Side-chain preferences of a minibinder directed at ribosomal protein uL6

The chemical problem at this site is to cover a surface on which nonpolar side chains lie among backbone amides and charged groups. Burying the former is generally favorable, whereas burying the latter costs their interactions with water unless the binder supplies a substitute. The target is large ribosomal subunit protein uL6 from Thermodesulfovibrio yellowstonii, and the site takes in a strand, its flanking loops and a neighboring helix. All structures and outcomes described here are computational predictions, and none comes from an assay.

The target sequence is: MSRIGRKPIQIPDNVNVTVENRQIIVKGPKGQLSYSLPEGIGITIDNKTMLITRESDLSKQRALHGLARSLISNMVTGVSQGFTKALQIYGVGYRAQVSGNKIILNIGYSHPVEFVLPEGIKATVDEKQTTITLHGIDKQLVGQIAANLRAIRPPDAYKGKGIRYTDEVLKLKPGKTGKK

The starting design, a 76-residue minibinder, is: PPLPPVTEEEVVKGRALAKKHGSRYEFIFENIKLAEEKQPDPEEALKLKTAYFQHFLDMLGLTREEFEEKVREVLQ

In the starting model, the binder presents its second helix, its third helix and the loop between them to the target. Each mutant is made from, and compared with, the incumbent, meaning the best design so far.

1. With Gln39→Glu, the binder is predicted to rank below the incumbent. Gln39, in the binder's loop, rests against target His111 and hydrogen-bonds to the backbone of His111 and Pro112. Glutamate exchanges these contacts for a hydrogen bond to target Ser110, while binder Arg24 gains one to target Gln144. A carboxylate cannot donate hydrogen bonds as an amide does, which probably explains the loss. Gln39 is retained.

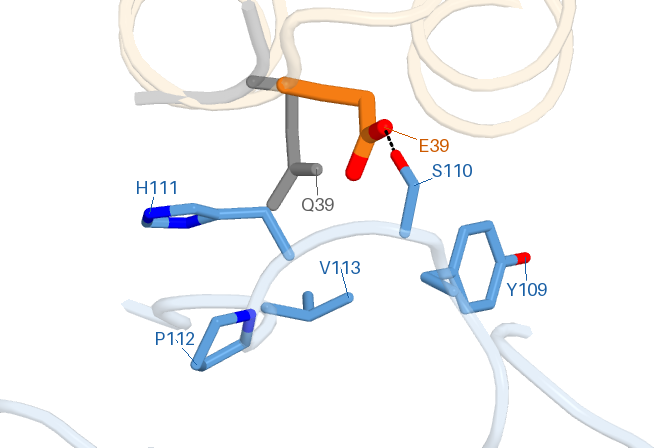
Gln39→Glu beside target Tyr109 through Val113, with the old side chain in gray, the new one in orange and target residues in blue. Only one of the repeated predictions is pictured each time, with dashes for its possible hydrogen bonds; the text follows the consensus of the predictions, so the two can differ.

2. Next to the incumbent, the Leu48→Glu mutant is expected to bind far worse. Leu48, on the binder's third helix, lies against target Tyr109 and Val113. The mutant cannot be placed reliably on the target, so its contacts are unknown, but burying a charge against an aromatic ring and an aliphatic side chain would plausibly be costly.

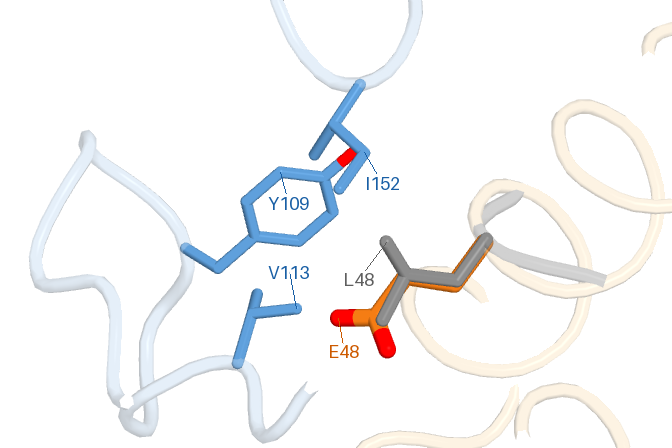
Leu48→Glu, laid onto the earlier design's pose, with target Tyr109, Val113 and Ile152.

3. Following Leu48→Pro, computed binding is greatly reduced. Again no dependable binding geometry emerges. Proline lacks leucine's reach toward target Tyr109 and Val113 and has no backbone amide hydrogen, so it may both weaken the packing and distort the third helix.

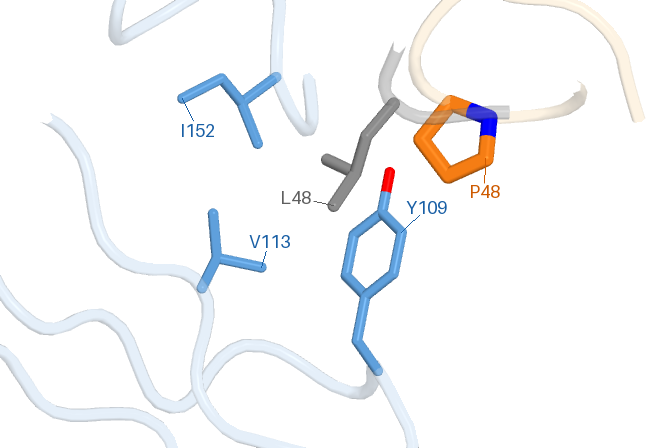
Leu48→Pro, superposed on the earlier design's pose, near target Tyr109, Val113 and Ile152.

4. Checked in silico, Leu48→Val looks like a large downgrade, and the arrangement of the complex becomes uncertain. Valine is nonpolar, so hydrophobicity alone appears insufficient here. Being shorter than leucine and branched at the β-carbon, it may fall short of target Tyr109 and Val113 while also suiting a helix less well.

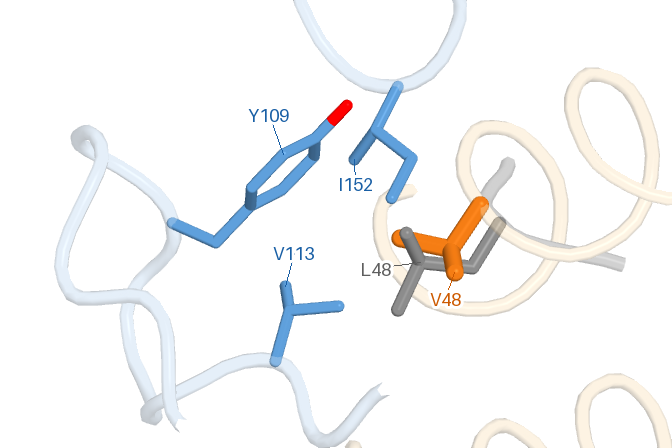
Leu48→Val with target Tyr109, Val113 and Ile152.

5. After Leu48→Tyr, the binder is predicted to show a large loss in affinity relative to the incumbent. No trustworthy pose shows what replaces the leucine contacts. A rigid, hydroxyl-bearing ring may be too bulky for the space beside target Tyr109 and Val113; taken with valine, this suggests a requirement for a particular size and shape.

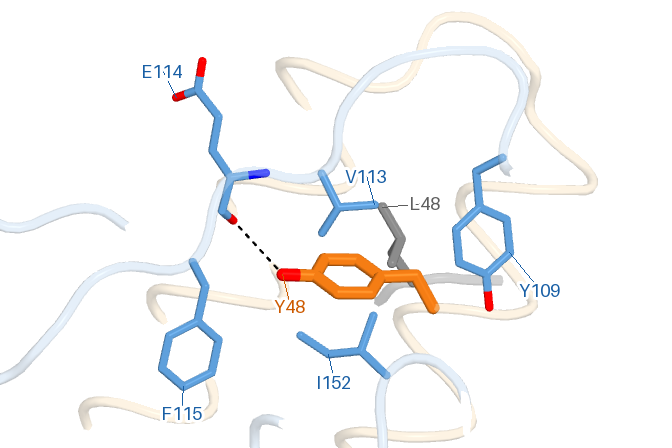
Leu48→Tyr among target Tyr109, Val113, Glu114, Phe115 and Ile152.

6. With Asn31→Met, the binder likely ranks far below the incumbent. Asn31, on the binder's second helix, contacts target Phe115 and Val116 and hydrogen-bonds to the Val116 backbone. The mutant's placement is unresolved, but methionine has no side-chain amide, and it would presumably leave that backbone group of the target strand without its partner.

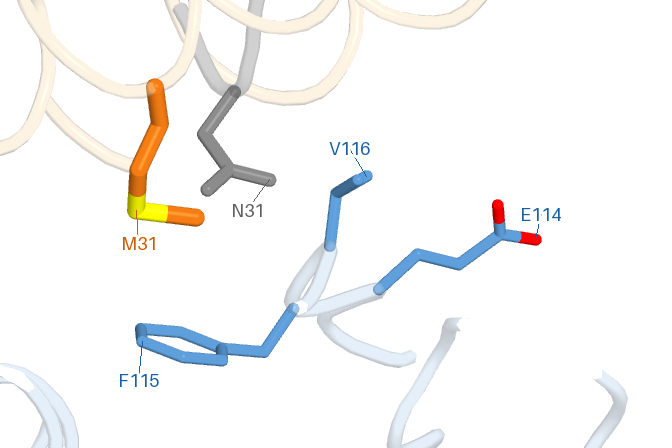
Asn31→Met beside target Glu114, Phe115 and Val116.

7. Compared with the incumbent, the Asn31→Val mutant is modelled as binding far worse. It too yields no reliable complex. Valine is much more compact than methionine, so excess length is unlikely to be the common cause. The simpler inference is that neither nonpolar side chain can replace the hydrogen bond to target Val116.

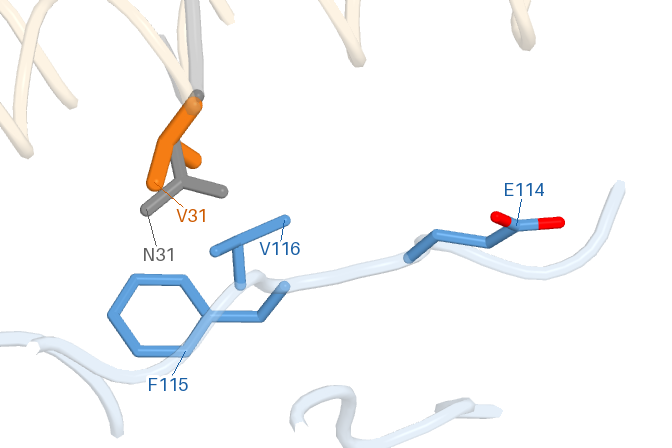
Asn31→Val, laid onto the earlier design's pose, with target Glu114, Phe115 and Val116.

8. Following Leu48→Ser, predicted binding falls sharply, and the binder's position cannot be assigned with confidence. Small, polar serine probably leaves target Tyr109 and Val113 poorly covered, in keeping with a need for both the shape and the nonpolar character of leucine. The starting design remains the incumbent.

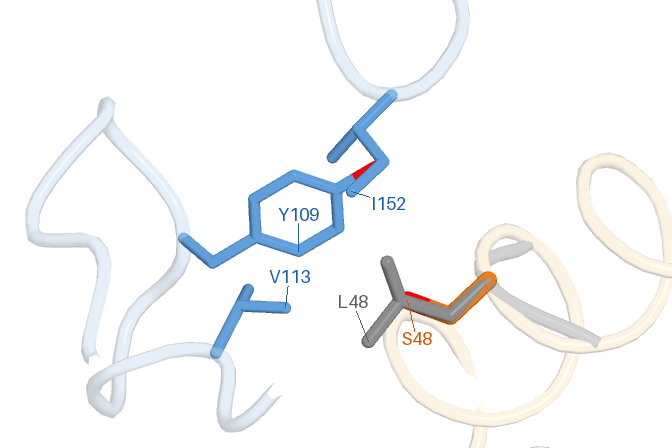
Leu48→Ser, superposed on the earlier design's pose, near target Tyr109, Val113 and Ile152.

9. Evaluated computationally, Pro40→Glu looks like an upgrade. This residue of the binder's loop lies against target His111 both before and after the mutation, so its contacts do not explain the gain. Release of proline's backbone constraint, or a favorable charge near the histidine, may contribute. The mutant becomes the incumbent, and Glu40 is carried forward.

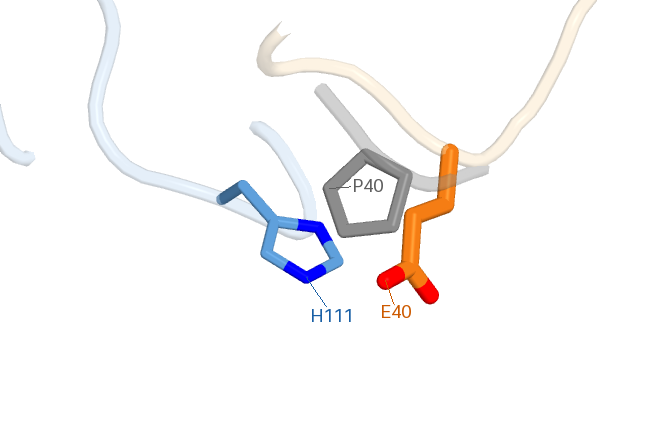
Pro40→Glu beside target His111.

10. After Glu40→Asp, the binder is expected to show roughly the same affinity as the incumbent. Aspartate preserves the contact with target His111 and adds a hydrogen bond to it. The added bond brings no evident advantage, perhaps because it only replaces one with water. Either acidic residue seems acceptable, and Glu40 stays.

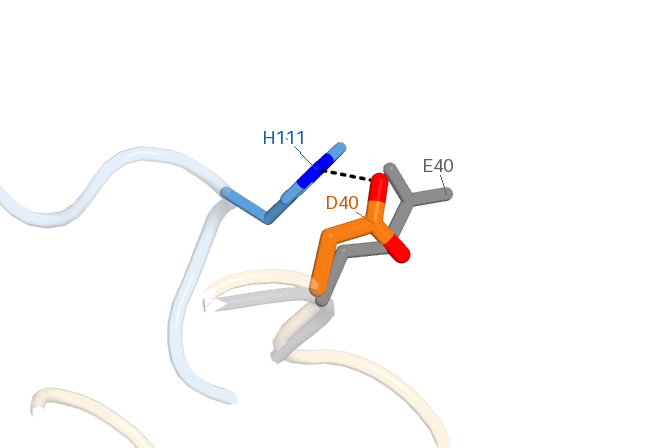
Glu40→Asp beside target His111.

11. With Lys47→Ala, the binder likely ranks alongside the incumbent. Lys47, on the binder's third helix, places a positive charge near target Arg153, whereas alanine makes no persistent contact with the target. Removing the apparent repulsion achieves little, possibly because a flexible, solvated lysine pays only a small penalty in the first place. Lys47 is kept.

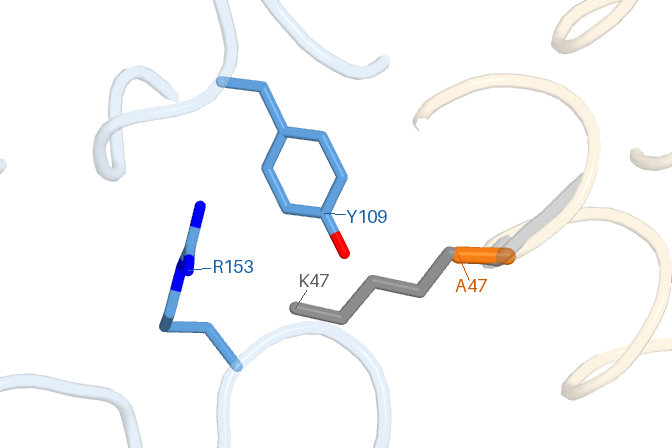
Lys47→Ala with target Tyr109 and Arg153.

12. Next to the incumbent, the Lys38→Thr mutant is predicted to bind far worse. In the incumbent, Lys38 at the end of the second helix lies along target Glu114 and forms a salt bridge with it. The mutant has no well-defined pose, but short, neutral threonine would forfeit the charge pairing and probably much of the packing. Unlike binder Lys47, this lysine appears important, and it is retained.

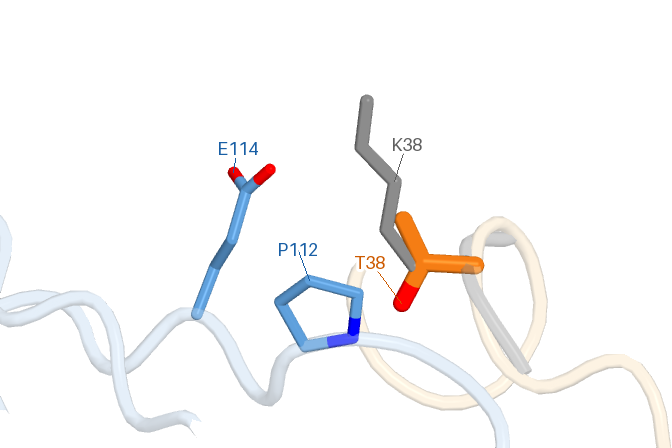
Lys38→Thr, laid onto the earlier design's pose, with target Pro112 and Glu114.

13. Following Ala51→Ile, computed binding is enhanced. Ala51, on the binder's third helix, only grazes target Asn148 and Ala151, while isoleucine makes a definite contact with Ala151. The larger nonpolar side chain probably fills space left between the binder and target helices. This mutant, bearing Glu40 and Ile51, becomes the incumbent.

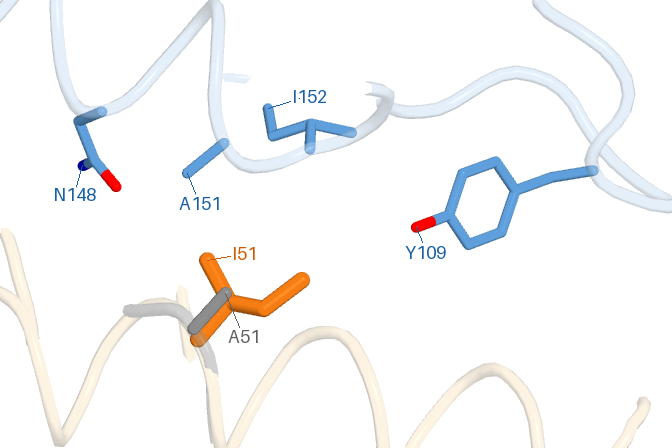
Ala51→Ile among target Tyr109, Asn148, Ala151 and Ile152.

14. Checked in silico on the new incumbent, Asn31→Met again looks like a large downgrade. The contacts with target Phe115 and Val116, including the backbone hydrogen bond, disappear, and the binder adopts a different pose in which Met31 meets target Leu67. The gains at binder positions 40 and 51 thus do not compensate, which suggests that Asn31 helps to fix the binder's register on the strand. The mutation is discarded.

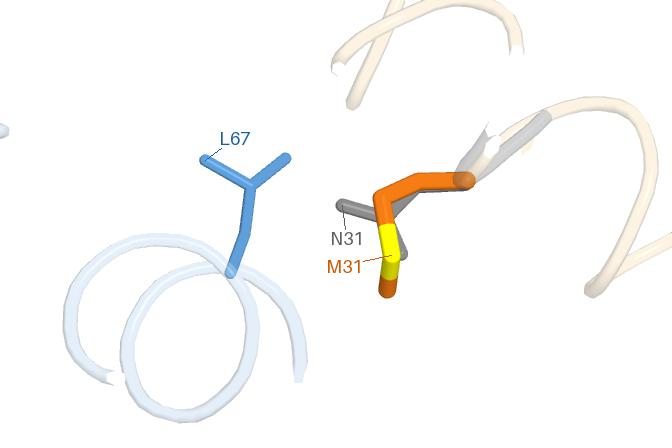
Asn31→Met beside target Leu67, with the old binder laid onto the new pose.

15. After Ile51→Met, the binder is predicted to show near parity in affinity with the incumbent. Methionine reaches target Ile152 as well as Ala151. Elsewhere, binder Phe27 gains contact with target Val116 and binder Lys38 with target His111, but binder Glu40 and Glu44 lose their packing against target His111 and Ser110, respectively. These shifts may offset one another, and Ile51 is kept.

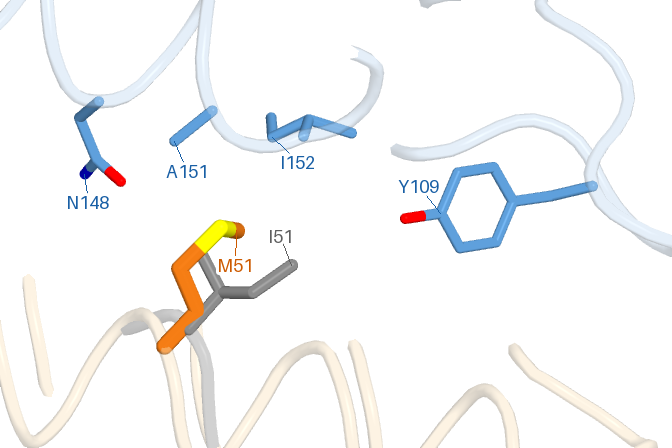
Ile51→Met among target Tyr109, Asn148, Ala151 and Ile152.

16. With His55→Asn, the binder is predicted to rank above the incumbent. His55, on the binder's third helix, contacts target Gln144 and Asn148, hydrogen-bonding to the backbone of the former and the side chain of the latter. Asparagine stays against Asn148 but bonds to its backbone, and binder Ile51 now also reaches target Ile152. The smaller polar side chain may allow the helices to fit more closely. The mutation is adopted.

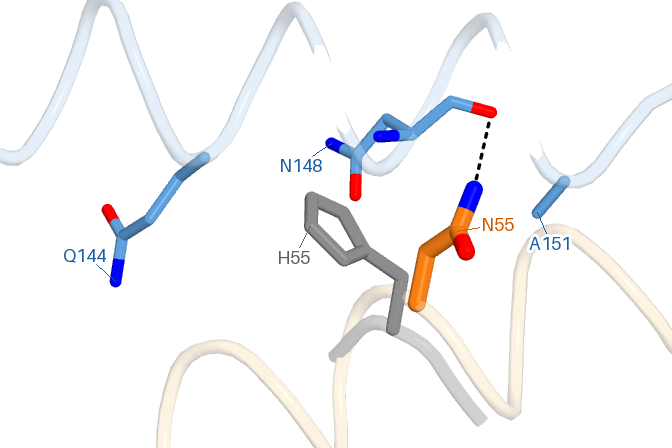
His55→Asn with target Gln144, Asn148 and Ala151.

The best design of the series carries Pro40→Glu + Ala51→Ile + His55→Asn. It ranks far above the starting design in predicted binding, and its interface is modelled with confidence.

Its sequence is: PPLPPVTEEEVVKGRALAKKHGSRYEFIFENIKLAEEKQEDPEEALKLKTIYFQNFLDMLGLTREEFEEKVREVLQ

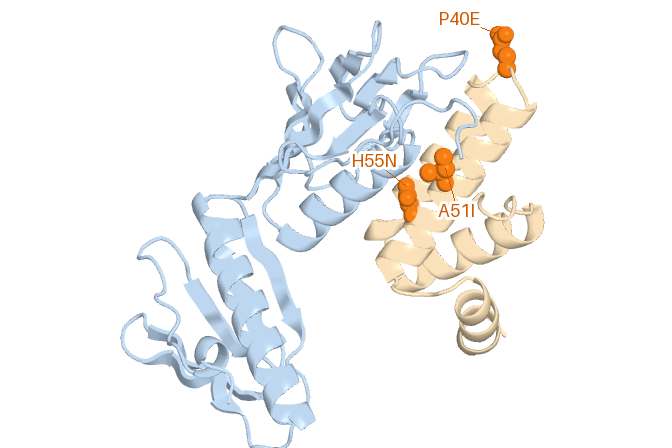
The final complex, with the target in pale blue, the binder in pale orange and the side chains that differ from the start as orange spheres.

Taken together, the predictions favor a binder that combines well-fitted nonpolar packing with polar side chains directed at the target backbone. At binder position 48 they favor leucine, against target Tyr109 and Val113, over every replacement tried. At position 51 they favor a substantial nonpolar residue, isoleucine or methionine, facing target Ala151 and Ile152. In the final model, binder Phe27 and Tyr52 extend this packing around target Phe115, although neither is tested by mutation.

The favored polar contacts come largely from amides: binder Asn31 to the backbone of target Val116, Gln39 to that of His111 and Pro112, and Asn55 to that of Asn148. Lysine is preferred to threonine at binder position 38, opposite target Glu114, and either acidic residue serves at position 40, beside target His111. Binder Arg24, Glu44 and Met59 also engage target Asp138, Ser110 and Gln144, respectively, but their importance is untested, and removing the charge at position 47 offers no predicted benefit. The changes to avoid, on these predictions, are altering the size or polarity of Leu48, placing a nonpolar residue at position 31, turning the amide of Gln39 into an acid, and giving up the long, positive side chain at position 38.